The target is a radical SAM protein from Lentisphaerota.

Target sequence: MRIFNTGYSTDFDGPGTRLIYYLKGCNFRCDWCGAPESISPETQILRYPDRTAIAGSNITPEEILEKVLAARDFISGVTFGGGEPTLQYRELAATLELLRKNNIHTAMESNASTPGFLELAVMVDWLFSDLKTLDKNKFCKRVNPDVEYVEIVRANLCFAAEHQSNLVIRIPVIAGLNDEDGAQNQLLDFCRELSALRRNGVLHVQLLRQHHLGNVKYQALGLQCRCENTEPPPRENLERFAEKLNANGIKVSLFG

Starting nanobody, numbered sequentially rather than by an antibody scheme: EVQLVESGGGLVQAGGSLRLSCAASGRSVSDFIMGWFRQAPGKERTFVARIPGEGDSTYYADSVKGRFTISRDNAKNTVYLQMNSLKPEDTAIYYCAALDFDGNFQLNIYWGQGTQVTVSS

Modelled complex:
């Protein structure tokens, strides 16, 4: 598999302490993306004023298992994210199978836009799936010109809601995209549809307040930053959105 | 070079308490997932407790839950294990360990030399 980074988090990217592999390659071009080095599947050089860094390396499913087993007592499980991990679905599926055979808890973070999503969504123990906007005009401008992805994401999230017991809908709240009342109501209506598909469970939504879009990494890659505004949405907008969700029986967590 | 030095071990009666310290040098304890392990005579080394570099999410082996507490002091670059309600079964050499995620996607584990804890009945 192609990866660009590793890390860890606690009680954010799955239960407990997670070892995180960030997979390289993404089919979306979100203008708020803080990791432009995740978009290309190819190895890239980041050229800073006083140093260089390399983004991209290969790791096999067996190498991941070996490293995870060595760290087993320090972690609660493994999470796969990055760009869009489902673009590498064959090797990721093989990795997930090896990890599960060794009783390692697994999670995935996905934009829910690919054919490979359907198989992987039921293979992991925990699934975080993005819900960005259902407004096709805003989606076209800020996420991907192919607005067919809006309907693909809707269908894939409905599948996940029905078939994955441990689902978290992750909403990156972006100023001017999805932070005002009309957008909140549109997303709420869809979250209610997802909630109705949950078997005996409650839908869990994470709201992520987006703080910083890194112009430094875009410059280091020789790219033009596509974002015009780096200001996060007002906190009050997230709080109102959380109140709307809670009032409809949806479990919500706020981050940011 | 990362070095971990345990201290605070000793002899204690059952029901007593001890506080172990793990002083780190070379790097900050906040760069690692820090853990405590123990090795009883004639047995393999086993997990006791861990704490991440950031935040307060702690995790414990079932045998020590409610009795032991791991904590971190970044200013002193030290991790602690508060051991209460000690039992003879807790007798072991206690090791501090640091898991590093740094660099070349490699996992490095640094170990201390250990401190003896003996719990008498």
């Amino acid at each position: 598999m192609r990866i660009f980074n590793t890390g860890y988090s606690t009680d954010f990217d799955g239960p407990g302490t997670r070892l995180i592999y960030y997979l390289k390659g993404c089919n979306f071009r979100c203008d708020w993306c803080g990791a432009p080095e995740s978009i290309s599947p190819e190895t890239q050089i980041l050229r800073y004023p006083d140093r260089t860094a390399i983004a991209g390396s290969n790791i096999t499913p067996e190498e991941i298992l070996e490293k995870v087993l060595a760290a087993r007592d320090f972690i609660s499980g493994v999470t796969f994210g990055g760009g869009e991990p489902t673009l590498q679905y064959r090797e990721l599926a093989a990795t997930l199978e090896l990890l599960r055979k060794n009783n390692i808890h697994t999670a995935m973070e996905s934009n829910a836009s690919t054919p490979g999503f359907l198989e992987l969504a039921v293979m992991v123990d925990w699934l975080f799936s993005d819900l960005k906007t259902l407004d096709k005009n805003k989606f076209c401008k800020r996420v991907n010109p192919d607005v067919e992805y809006v309907e693909i994401v809707r269908a894939n999230l409905c599948f996940a809601a029905e078939h994955q017991s441990n689902l978290v809908i992750r909403i990156p709240v972006i100023a001017g995209l999805n932070d005002e009342d009309g957008a909140q109501n549109q997303l709420l209506d869809f979250c209610r549809e997802l909630s109705a598909l949950r078997r005996n469970g409650v839908l869990h939504v994470q709201l992520l307040r987006q703080h910083h879009l890194g112009n430094v990494k875009y410059q280091a890659l020789g790219l033009q930053c596509r974002c015009e505004n780096t200001e996060p949405p007002p906190r009050e907008n997230l709080e109102r959105f959380a109140e709307k969700l809670n009032a409809n029986g949806i479990k919500v967590s706020l981050f940011g | 070079e990362v070095q971990l030095v345990e201290s605070g071990g000793g002899l204690v009666q059952a029901g007593g308490s001890l506080r172990l310290s793990c002083a780190a040098s070379g790097r900050s304890v906040s760069d690692f997932i820090m853990g405590w392990f123990r090795q009883a005579p004639g047995k393999e080394r086993t997990f006791v407790a861990r704490i991440p570099g950031e935040g307060d999410s702690t995790y414990y082996a079932d045998s020590v839950k409610g009795r032991f507490t791991i904590s971190r002091d970044n200013a002193k670059n030290t991790v602690y294990l508060q051991m209460n309600s000690l039992k003879p079964e807790d007798t072991a050499i206690y090791y501090c360990a640091a898991l590093d995620f740094d660099g070349n996607f490699q996992l490095n584990i640094y170990w201390g030399q250990g401190t003896q804890v003996t719990v008498s009945s």

All structures and binding outcomes here are computed predictions, with no measurements behind them.

## Mutant 1: D56→I, F101→I

The D56→I, F101→I form of the binder is predicted to grip the target more tightly than the starting design. In CDR3, F101 rests against target Y8 and L19, and the smaller, branched isoleucine keeps both while also reaching T6 and G7. Position 56 in CDR2 makes no lasting contact as either residue. The closer fit at 101 may explain the gain, but neither edit is tested alone. Both are carried forward.

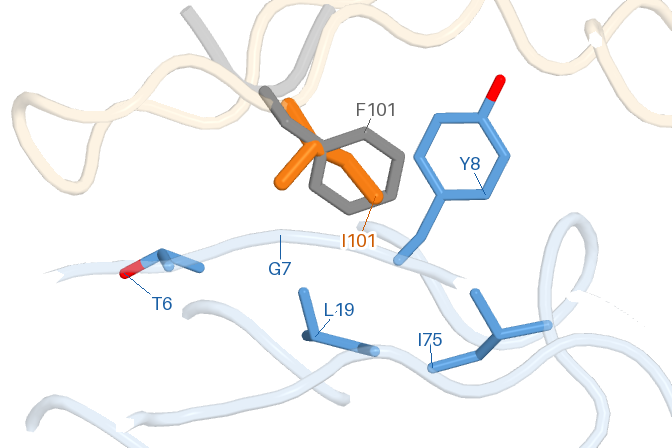
F101→I near target T6, G7, Y8 and L19, with the old side chain gray, the new one orange and target residues blue. Here and below, any dashes link polar atoms that lie close in one sampled model; the text counts only contacts that most of the models share.

## Mutant 2: E54→S, S57→G, F105→G

Combining E54→S, S57→G and F105→G is likely a large setback for predicted binding. In CDR2, position 54 loses a faint touch on target Y8, and position 57 loses its hydrogen bond to target D11. In CDR3, glycine at 105 makes backbone hydrogen bonds but cannot replace a ring spread across target I3 to T6 and S57. Other contacts also disappear, suggesting a general loosening of the interface.

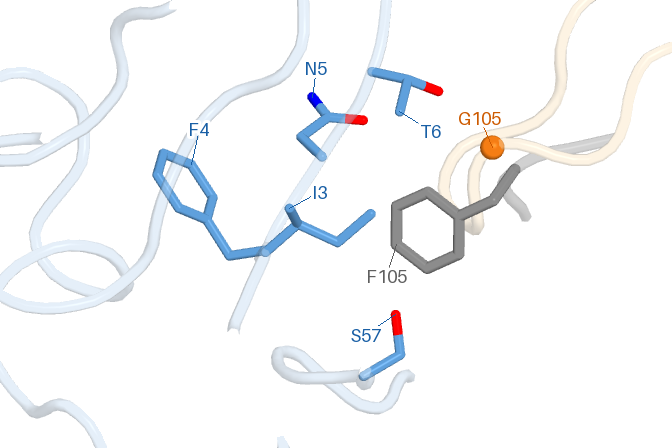
F105→G beside target I3, F4, N5, T6 and S57.

## Mutant 3: R50→Q

Following R50→Q, the complex shows severely impaired binding in the prediction. This CDR2 arginine hydrogen-bonds to the backbone of target D73 and F74, at the end of a helix, and to S76, while lying against F74 and I75. The mutant cannot be placed reliably on the target. Glutamine, shorter and uncharged, probably cannot span the same hydrogen-bond acceptors.

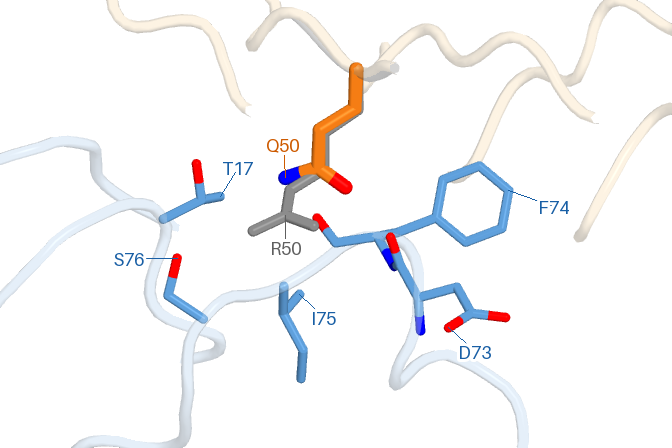
R50→Q overlaid on the earlier design's pose, with target D73, F74, I75 and S76.

## Mutant 4: L99→H, G103→P, F105→Y

With L99→H, G103→P and F105→Y in CDR3, predicted binding goes down sharply. Histidine keeps leucine's contacts with target A71 and F74 and adds a hydrogen bond to Y8. Tyrosine bonds to the backbone of target F4 but leaves I3, and proline loses glycine's light touch on target N5 and T6. The binder also shifts, and CDR2 loses hydrogen bonds to target Y8 and T17. The new polar contacts apparently do not repay this rearrangement.

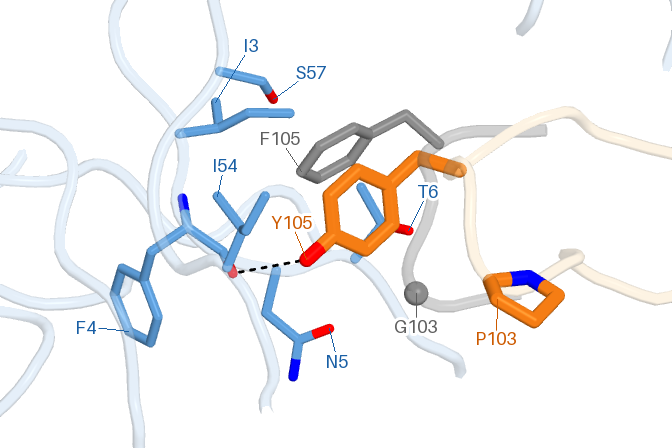
F105→Y and G103→P near target I3, F4, N5 and T6.

## Mutant 5: I33→Y

The I33→Y variant is predicted to bind far less tightly than the best design so far. I33, in CDR1, nestles among target Y8, T17 and F74, where strand and helix residues meet. With tyrosine there is no dependable bound arrangement, perhaps because the site cannot accommodate its ring or its hydroxyl.

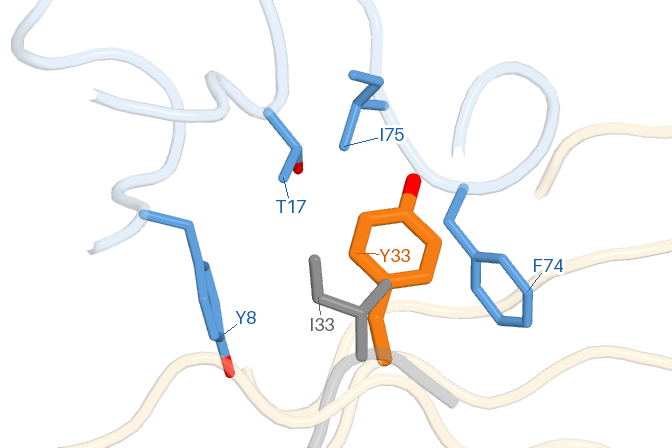
I33→Y among target Y8, T17, F74 and I75.

## Mutant 6: I33→F

The I33→F form is expected to grip the target much less tightly. Isoleucine's fit against target Y8, T17 and F74 again gives way to an uncertain placement. Since phenylalanine has no hydroxyl, aromatic bulk is the likelier problem in both mutants.

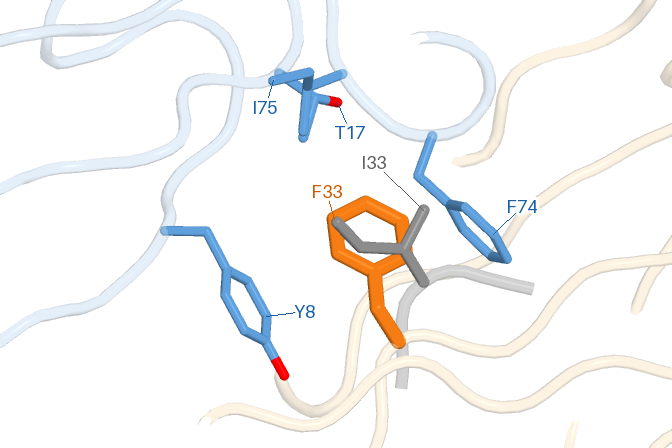
I33→F among target Y8, T17, F74 and I75.

## Mutant 7: G53→N

G53→N is likely an improvement in predicted binding. The backbone of this CDR2 glycine hydrogen-bonds to target Y8, whereas asparagine has no persistent partner. Elsewhere, binder L99 trades target A71 for Y8, binder Y59 loses its bond to target T17, and binder I101 leaves target T6. These contacts do not explain the gain. The edit is carried forward with D56→I and F101→I.

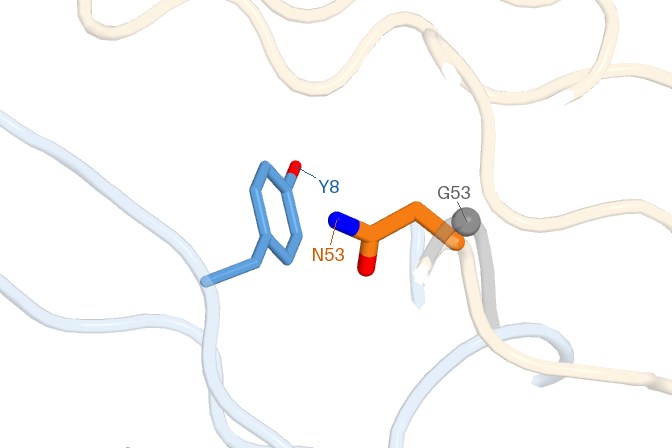
G53→N beside target Y8.

## Mutant 8: A98→W, F105→W

Following A98→W and F105→W, the modelled complex shows greatly impaired binding. In the best design so far, F105 leans only on target I3. Tryptophan extends this to target T6 and I59 and hydrogen-bonds to target T6 and S57. Position 98 only grazes target F74 before and after. The added contacts do not account for the loss, although the large rings may strain CDR3.

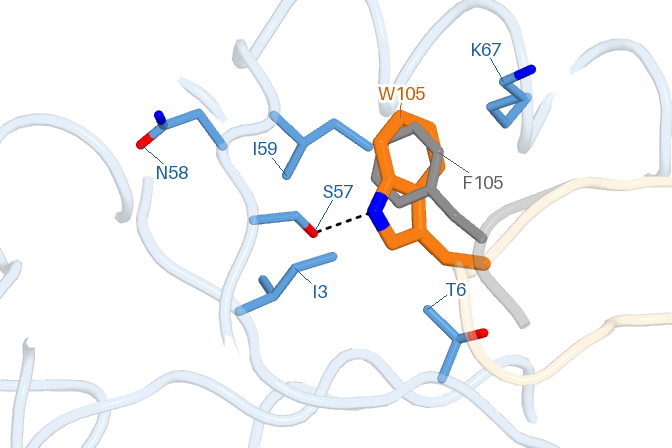
F105→W near target I3, T6, S57 and I59.

## Mutant 9: Y59→N, L99→R

When Y59→N and L99→R are made, computed binding falls steeply. Y59 has no stable contact at this stage, while L99 sits against the rings of target Y8 and F74. The mutant has no trustworthy placement. A long, charged arginine in this nonpolar site is a plausible cause, though its effect cannot be separated from that of Y59→N.

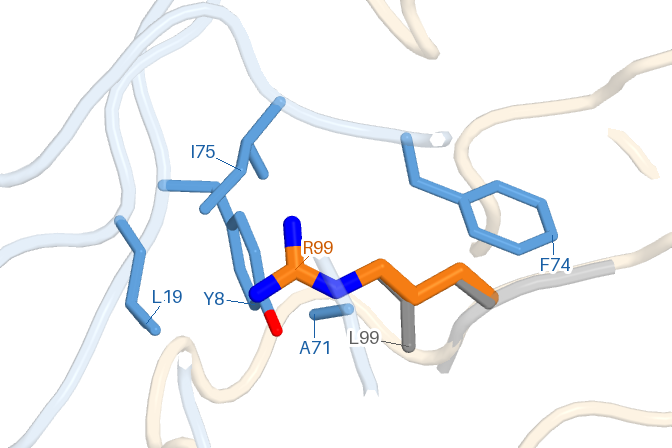
L99→R overlaid on the earlier design's pose, with target Y8, L19, A71 and F74.

## Mutant 10: L107→I

The L107→I variant is predicted to bind about as tightly as the best design so far. Either isomer at this CDR3 position lies against K67 and A71 on the target helix, and binder L99 regains target A71. The helix surface seems to accept both aliphatic shapes. The edit is not kept here.

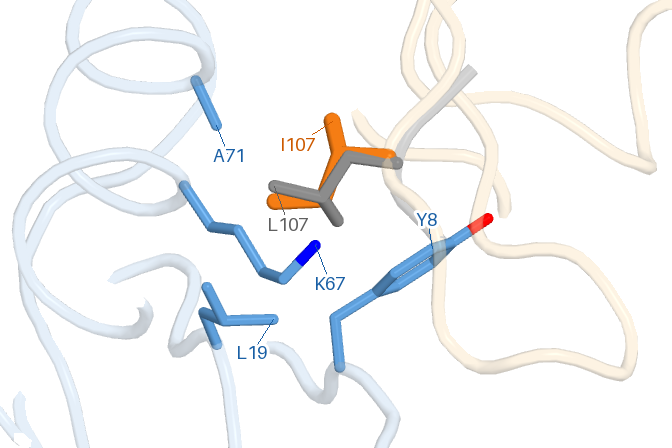
L107→I near target Y8, L19, K67 and A71.

## Mutant 11: R50→I, D102→E, F105→Y

The form carrying R50→I, D102→E and F105→Y is modelled as gripping the target far more weakly. Beforehand, R50 bonds to target D73, F74 and S76, F105 touches target I3, and D102 has no regular partner. Afterwards, the binder's position is unresolved. Isoleucine's side chain cannot donate hydrogen bonds, which could suffice given the result of R50→Q, but the other edits may contribute.

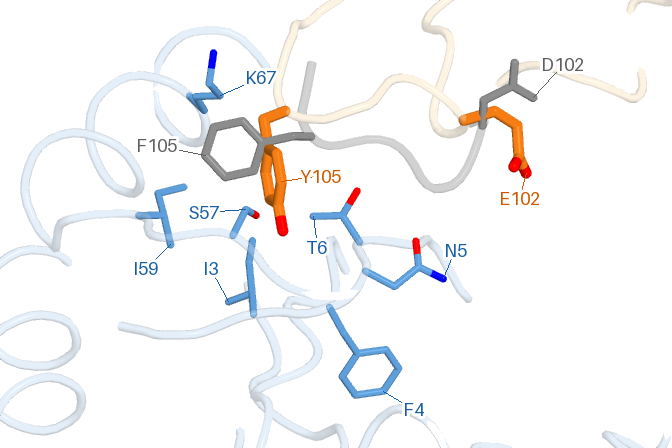
F105→Y and D102→E overlaid on the earlier design's pose, with target I3, F4, N5, T6 and K67.

## Mutant 12: I33→L, S57→K

Pairing I33→L with S57→K is predicted to be a major setback. Leucine retains isoleucine's neighbours, target Y8, T17 and F74. Lysine replaces serine's hydrogen bond to target D11 with a salt bridge and settles against target T10, which binder P52 no longer contacts. These changes do not clearly explain so large a loss. Lysine may crowd CDR2, or leucine's different branching may fit less well.

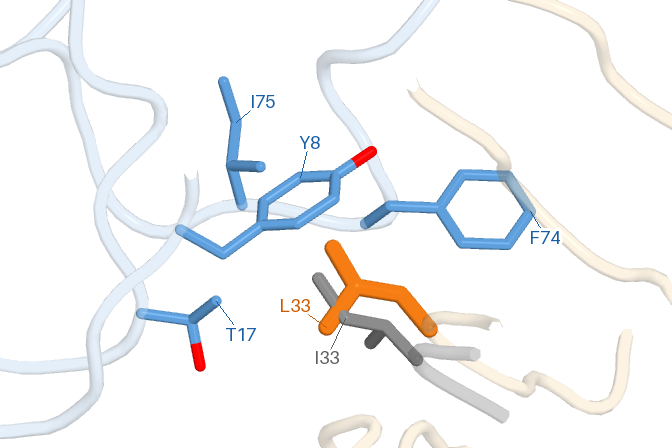
I33→L among target Y8, T17, F74 and I75.

## Mutant 13: R50→V

After R50→V, the complex shows much weaker predicted binding. Valine still meets target F74 but loses I75 and the hydrogen bonds to D73, F74 and S76. Binder F105 also comes away from target I3. Together with the glutamine result, this suggests that the site needs arginine's combination of reach and hydrogen-bond donors.

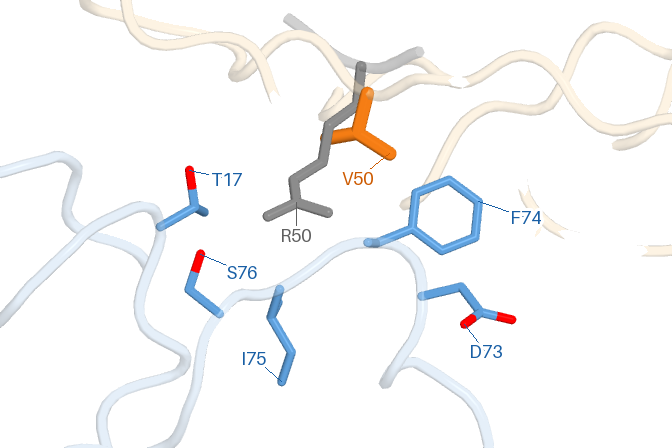
R50→V beside target D73, F74, I75 and S76.

## Mutant 14: Q106→Y

If Q106→Y is made, predicted binding stays roughly where it was. Glutamine and tyrosine alike only brush target K67, so this CDR3 side chain probably contributes little to the interface. The edit is not carried forward.

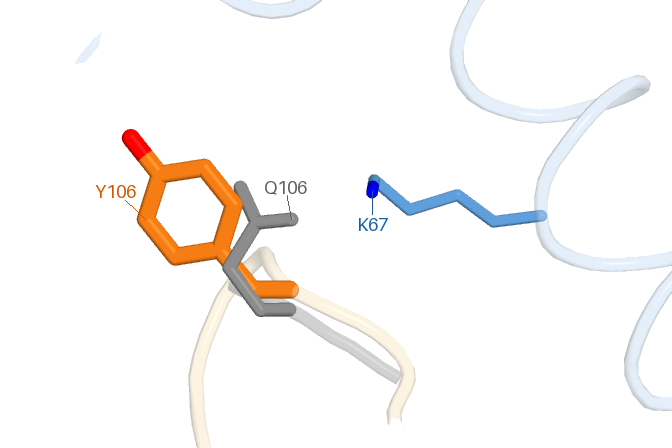
Q106→Y beside target K67.

## Mutant 15: S57→G, G103→P

The variant with S57→G and G103→P is computed to bind far less tightly than the best design so far. Position 57 loses its hydrogen bond to target D11, while proline, like glycine, only skims target N5 and T6. Binder Y59 and I101 gain contacts, but L99 leaves target Y8. The missing hydroxyl, a stiffened CDR3 or both could be responsible, since neither edit is tested alone.

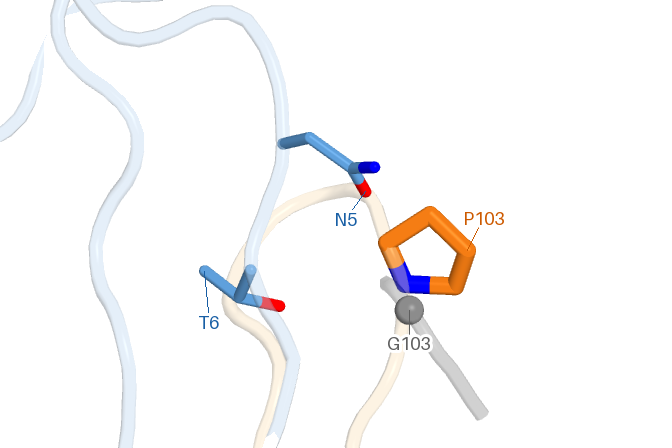
G103→P beside target N5 and T6.

## Mutant 16: Y59→H, D102→A, L107→I

The Y59→H, D102→A, L107→I form is predicted to grip the target more tightly. Positions 59 and 102 have no sustained target contact before or after, while isoleucine at 107 adds target A70 to K67 and A71. Because L107→I alone changes little, the gain presumably involves the other edits or their combination with it, in a way the contacts do not reveal. All three are kept.

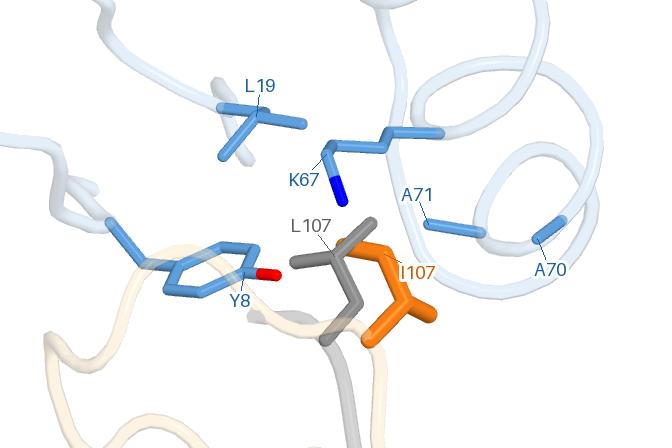
L107→I near target K67, A70 and A71.

## What the target wants from a binder

Mutant 16 is the best design overall, carrying G53→N, D56→I, Y59→H, F101→I, D102→A and L107→I. It is predicted to bind far better than the starting nanobody, and its interface is modelled with confidence.

Final sequence: EVQLVESGGGLVQAGGSLRLSCAASGRSVSDFIMGWFRQAPGKERTFVARIPNEGISTHYADSVKGRFTISRDNAKNTVYLQMNSLKPEDTAIYYCAALDIAGNFQINIYWGQGTQVTVSS

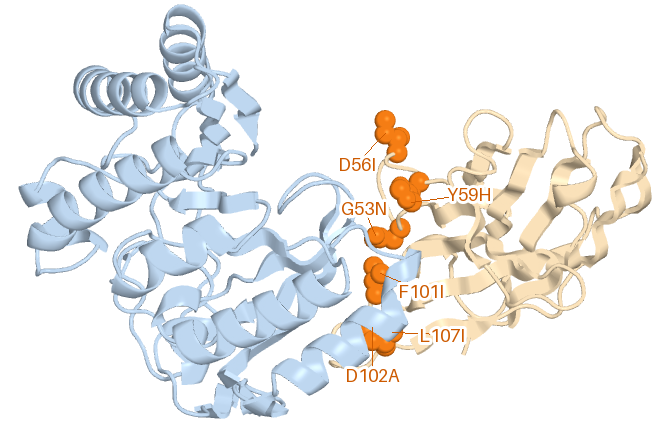
The whole final complex, with the target pale blue, the binder pale orange and the side chains that differ from the start as orange spheres.

The predictions favor a nonpolar cradle around target F74, formed by binder I33, F37, A97, L99 and I109, with framework F37 and F47 against target D73. Aliphatic side chains at binder 33, 99 and 101 cover target Y8, and leucine or isoleucine at 107 suits the target helix. Arginine at 50 is the best-supported polar anchor, bonding to the target backbone from D73 to I75 and to S76. Serine at 57, facing target D11, and phenylalanine at 105, over target I3, N5 and T6, also appear worth keeping, although they are replaced only alongside other edits.

The predictions disfavor shortening R50 or putting an aromatic ring at 33. Less certainly, because the evidence comes from combined edits, they disfavor histidine or arginine at 99, proline at 103 and tryptophan at 98. The favored designs leave the central contacts intact and vary the surrounding loop positions, where predicted gains need not come with any new contact.